# Designing a minibinder against a fungal chitinase

The target is a chitinase from leotiomyceta, possibly a single domain of it: MEYVSWMNVMAYDLHGVWDGTNPIGSHVYAHTNLTEIDQAMDLFWRNDVDPKKINLGIGFYGRSFQLADSGCWKPGCTFKGGASEGACTKNSGTLSYKEIMQIIDQHNLTPYHDKEAAVKYVTWNEDQWVSYDDQETFQQKIQYANKLGLGGMLVW

The starting design is a 64-residue minibinder: DEFEEALVREATALSLSIMRRAPPSSSFRLKISFNAERDGEHKTVTADPRKYGDRITIDLEVSN

The site includes the target's opening loop (M1 to V4), a strand (S5 to M10) and a helical face bearing A40, L43, F44 and N47. The binder meets it with its first helix, a loop and strands. All structures and effects on binding here are computed by a prediction model, not measured. Each trial alters binder residues in the template, the best design so far.

## The loop and its neighbours

What do F28L in the loop and R38Q in the first strand do?

Result: Predicted binding is about the same, and the template stays. The smaller L28 still meets target A40 but loses target L43, a loss that seems tolerable. Position 38 only grazes target Y3 either way.

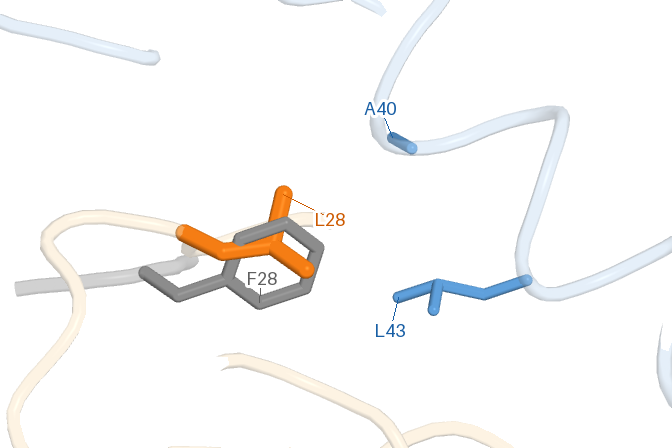
F28L beside target A40 and L43, with the old side chain gray, the new one orange and target residues blue. These views use one predicted model apiece and draw its polar contacts as dashes; the description keeps to bonds found in a majority of the models.

How do S27P in the loop and E37V in the first strand fare?

Result: This is a better predicted binder and becomes the template. P27 lies against target I24, as serine did. Whereas E37 hardly reached the target, V37 packs against target W6 and hydrogen-bonds through the backbone to target S5. Valine favors strands and may extend the pairing, though proline could also help by stiffening the loop.

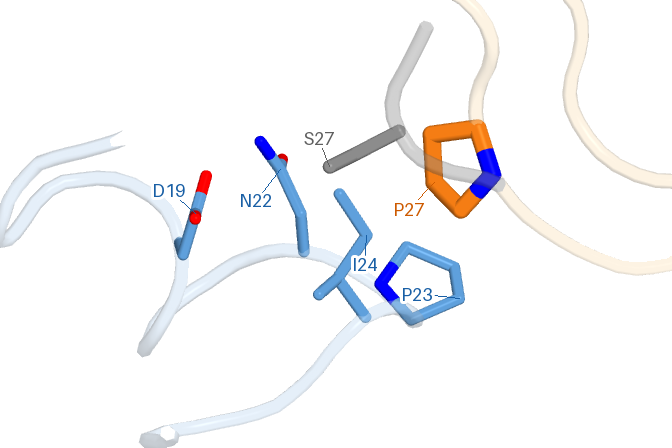
S27P with target D19, N22, P23 and I24.

What follows from I18P in the helix, K31P in the loop and R38L?

Result: The variant is a far poorer predicted binder, with no reliable placement, and is dropped. I18 had covered target L43 and F44, K31 had bonded to the backbone of target M10, and R38 had touched target Y3. Proline lacks a backbone NH, so it could disrupt either the helix or the pairing.

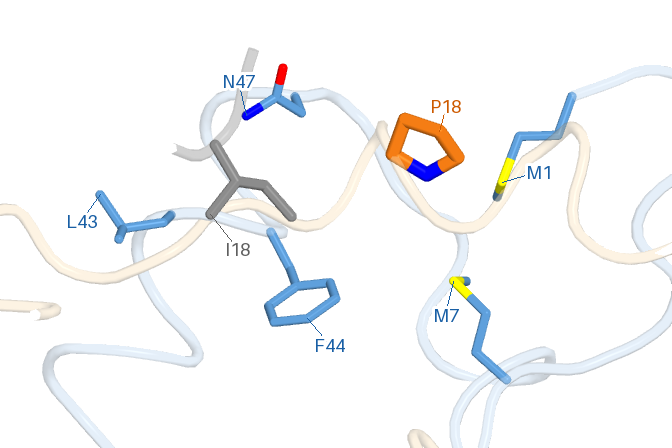
I18P laid onto the template's pose, with target M1, M7, L43, F44 and N47.

What about S26R in the loop with S33Q in the first strand?

Result: Predicted binding holds level, so neither is kept. R26 hydrogen-bonds to target Q39, where serine had no steady contact. Q33 keeps the backbone bond to target N8, adds another hydrogen bond to it and reaches target M10. Extra contacts need not bring a gain.

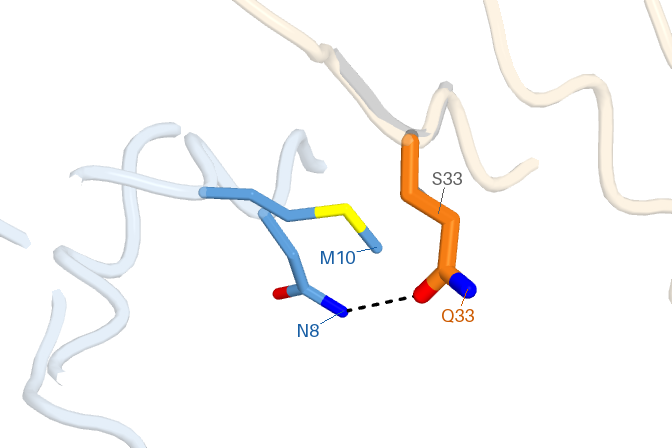
S33Q with target N8 and M10.

## The helix and the paired strand

What happens with E10L in the helix and N35D in the first strand?

Result: A far poorer predicted binder emerges, without a dependable pose, and it is discarded. E10 had hydrogen-bonded to the backbone of target E2, Y3 and V4, which leucine's side chain cannot do. N35 had paired with target S5 and W6, and a negative charge there may also be unwelcome.

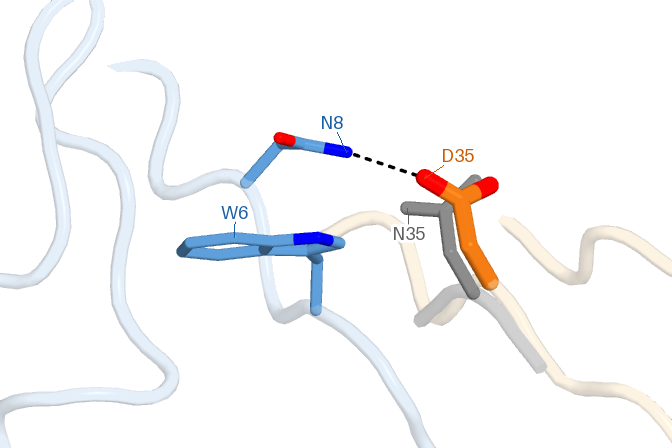
N35D with target W6 and N8.

How does the helix take F3M and S17T?

Result: This is a poorer predicted binder, and the template stands. F3 rested against target Y3, but methionine finds no steady contact. T17 loses serine's hydrogen bond to target N47, and nearby binder L14 and R21 lose packing against target N47 and R46. Either change may have loosened the helix's hold.

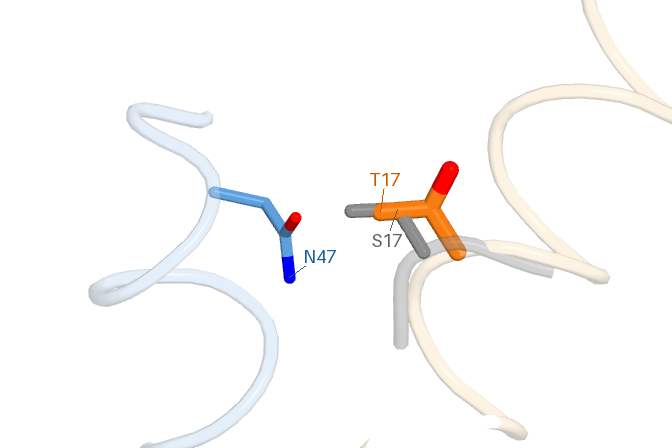
S17T with target N47.

What do I18K and R21K do in the helix?

Result: They give a far poorer predicted binder that cannot be placed confidently and is set aside. Lysine at 18 would bring a charge against the hydrophobic target L43 and F44, a likely cost. Lysine at 21 may also miss arginine's hydrogen bond to the backbone of target R46.

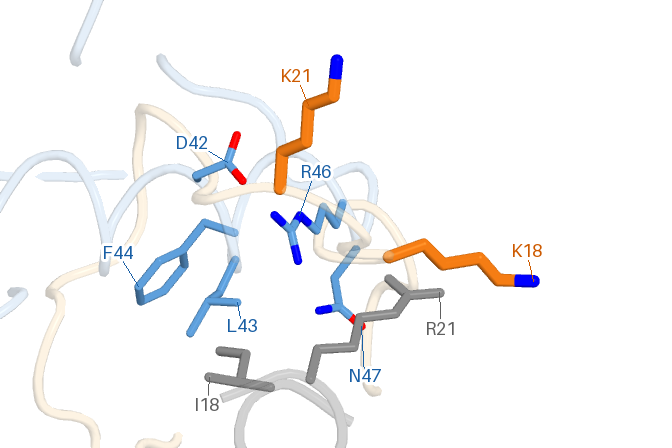
I18K and R21K laid onto the template's pose, with target L43, F44, R46 and N47.

How do A6Y in the helix and K31W in the loop turn out?

Result: The design is a far poorer predicted binder, with no trustworthy pose, and is not kept. A6 had sat against target Y3, and K31 against target M10. Either bulky ring might crowd its neighbours, but the contacts do not settle the cause.

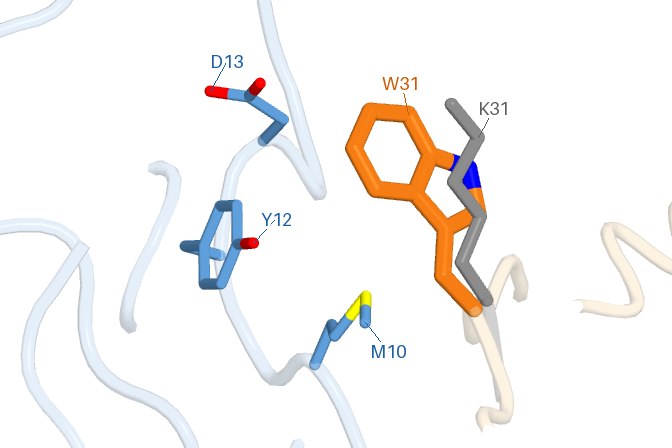
K31W with target M10, Y12 and D13.

What comes of R21Q in the helix together with S33Q?

Result: The pair makes a better predicted binder, the new template. Q21 stays against target R46 but trades the bond to its backbone for one to target N47. It also removes a positive charge beside that arginine. Q33 again adds a hydrogen bond to target N8, and binder R38 gains one to target Y3. S33Q brought no gain alongside S26R, which hints that R21Q matters without isolating it.

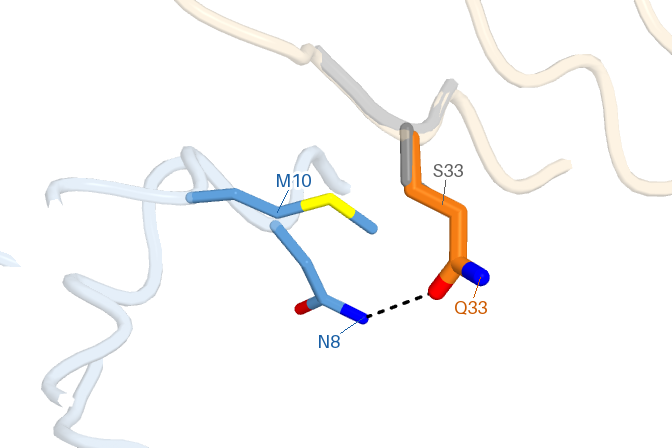
S33Q with target N8 and M10.

## The hydrophobic face and the opening loop

What is the effect of L7R in the helix and F28K?

Result: This far poorer predicted binder has no reliable pose and is dropped. L7 had packed against target V4, and F28 against target A40 and L43. Both changes put charges on hydrophobic surfaces, probably a harsher alteration than the earlier leucine at 28.

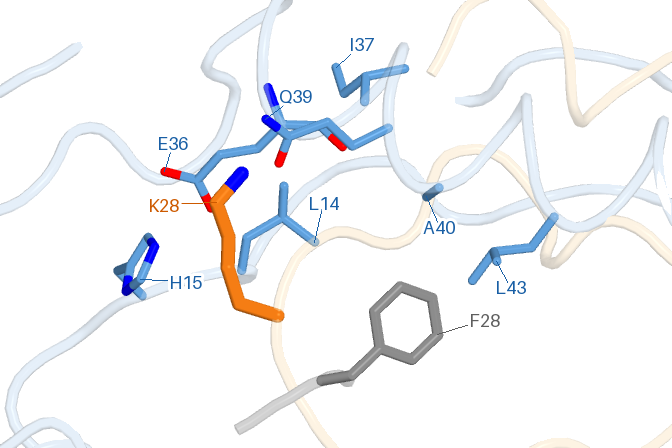
F28K laid onto the template's pose, with target L14, H15, Q39, A40 and L43.

What about I18L, S26R and K31L together?

Result: Predicted binding barely moves, and the template remains. L18 covers target L43 and F44 as isoleucine did, while R26 now touches target I24. L31 preserves both the backbone bond and the packing with target M10, so lysine's charge appears dispensable.

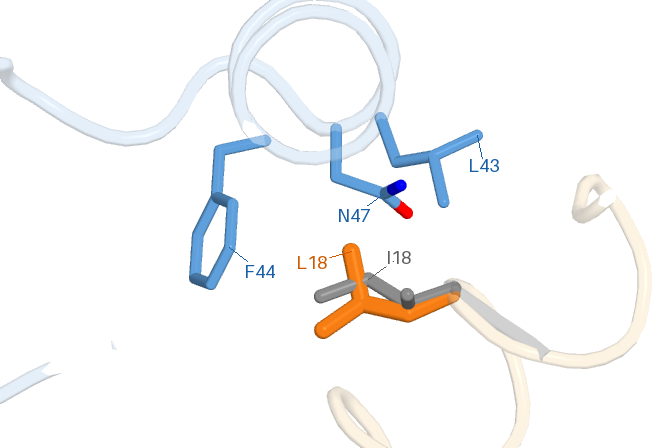
I18L with target L43, F44 and N47.

How do E10D and Q21F in the helix fare?

Result: The outcome is a far poorer predicted binder, which is discarded. The shorter D10 still bonds to the backbone of target E2 and Y3 but no longer reaches that of target V4. F21 packs against target R46 and N47 but cannot supply glutamine's hydrogen bond. Either loss could be responsible.

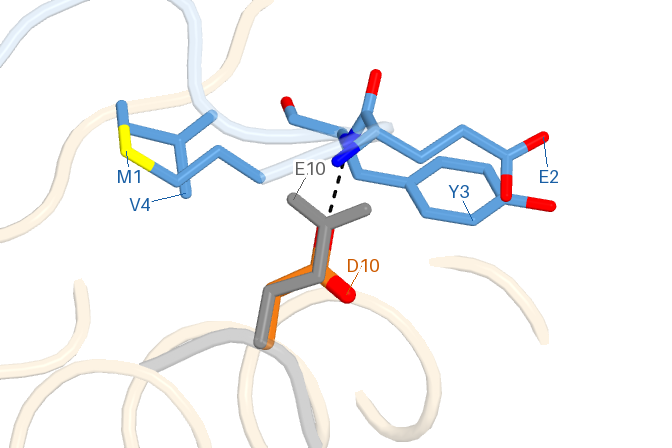
E10D with target M1, E2, Y3 and V4.

## The strands and nearby helix positions

What do H42W and Y52V in the second strand do?

Result: Predicted binding is much as before, so neither is adopted. W42 lies against target W6, as histidine did. V52 gives up tyrosine's hydrogen bond to target N22 and its packing with target N22 and P23, suggesting these contacts contribute little.

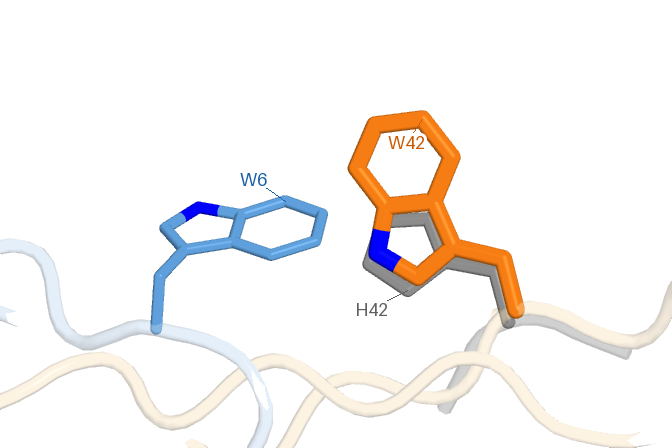
H42W with target W6.

What follows from E5R and A6R in the helix, with N35H?

Result: A better predicted binder emerges and becomes the template. Position 5 has no steady target contact before or after, and R6 meets target Y3 as alanine did. H35 keeps the pairing with target S5 and W6 and adds a hydrogen bond to target N8. Elsewhere, binder L14 gains target M7 while binder L7 loses target V4. The new bond may help, as may positive charge near the target's acidic E2, but no change is tested alone.

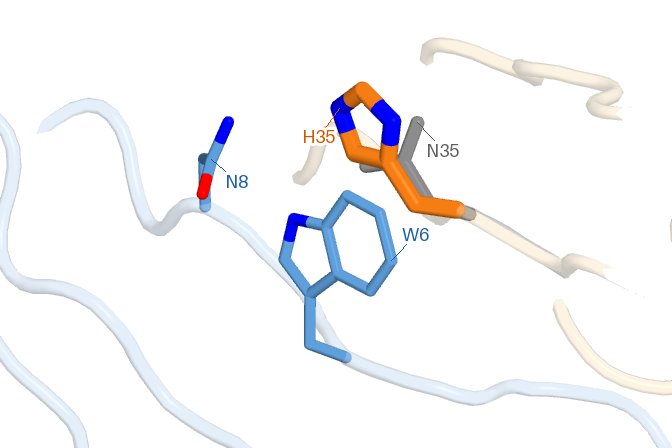
N35H with target W6 and N8.

How do I18L and, in the first strand, I32V turn out?

Result: This is a poorer predicted binder and is not kept. L18 still meets target L43 and F44, and V32 still meets target M7 and F44, but binder F28 loses target F44 and binder E10 loses packing with target V4. As I18L was tolerated in another combination, the smaller valine may be underfilling this patch.

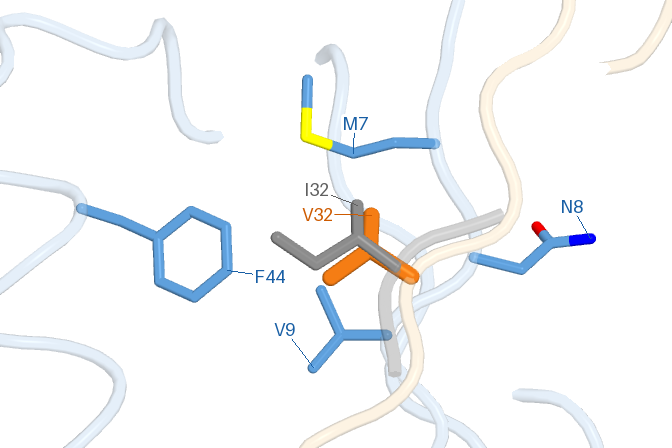
I32V with target M7, N8, V9 and F44.

What happens with R6M and L14I in the helix, plus H35L?

Result: They yield a far poorer predicted binder, and the template stays. M6 still touches target Y3. I14, branched closer to the backbone, keeps target M1 but loses target M7, N47 and V49. L35 retains the strand pairing but only packs against target N8, losing the hydrogen bond. Either loss, or the missing charge at 6, could matter.

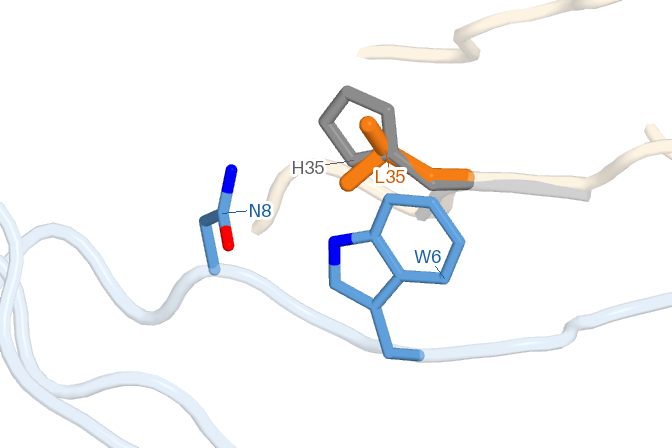
H35L with target W6 and N8.

## What this target wants

The best design carries E5R, A6R, R21Q, S27P, S33Q, N35H and E37V. It is a far better predicted binder than the start, with a confidently modelled interface.

Its sequence is: DEFERRLVREATALSLSIMRQAPPSSPFRLKIQFHAVRDGEHKTVTADPRKYGDRITIDLEVSN

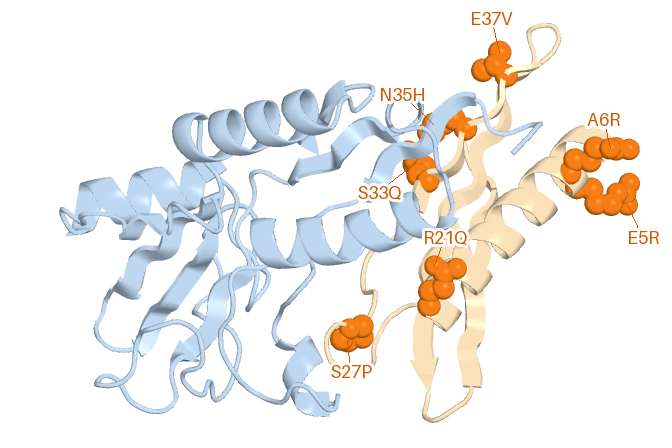
The final complex, with the target pale blue, the binder pale orange and side chains that differ from the start as orange spheres.

Since changes came in groups, individual preferences are inferences. The predictions favor backbone pairing from binder positions 31, 33, 35 and 37 along target S5 to M10, with polar Q33 and H35 reaching target N8 and V37 against target W6. They favor hydrophobic side chains on the target's M7, L43 and F44 patch: leucine at binder 14, isoleucine at 32, isoleucine or leucine at 18, and phenylalanine or leucine at 28.

On the binder's helix, they favor F3 and R6 against target Y3, the full reach of E10 to the target's opening backbone, and S17 and Q21 bonding to target N47. Binder positions 26, 42 and 52 look more forgiving. The predictions argue against charges at 18 or 28, proline within the helix or paired segment, very bulky residues at 31, and replacements that shorten or remove the hydrogen-bonding side chain at 10.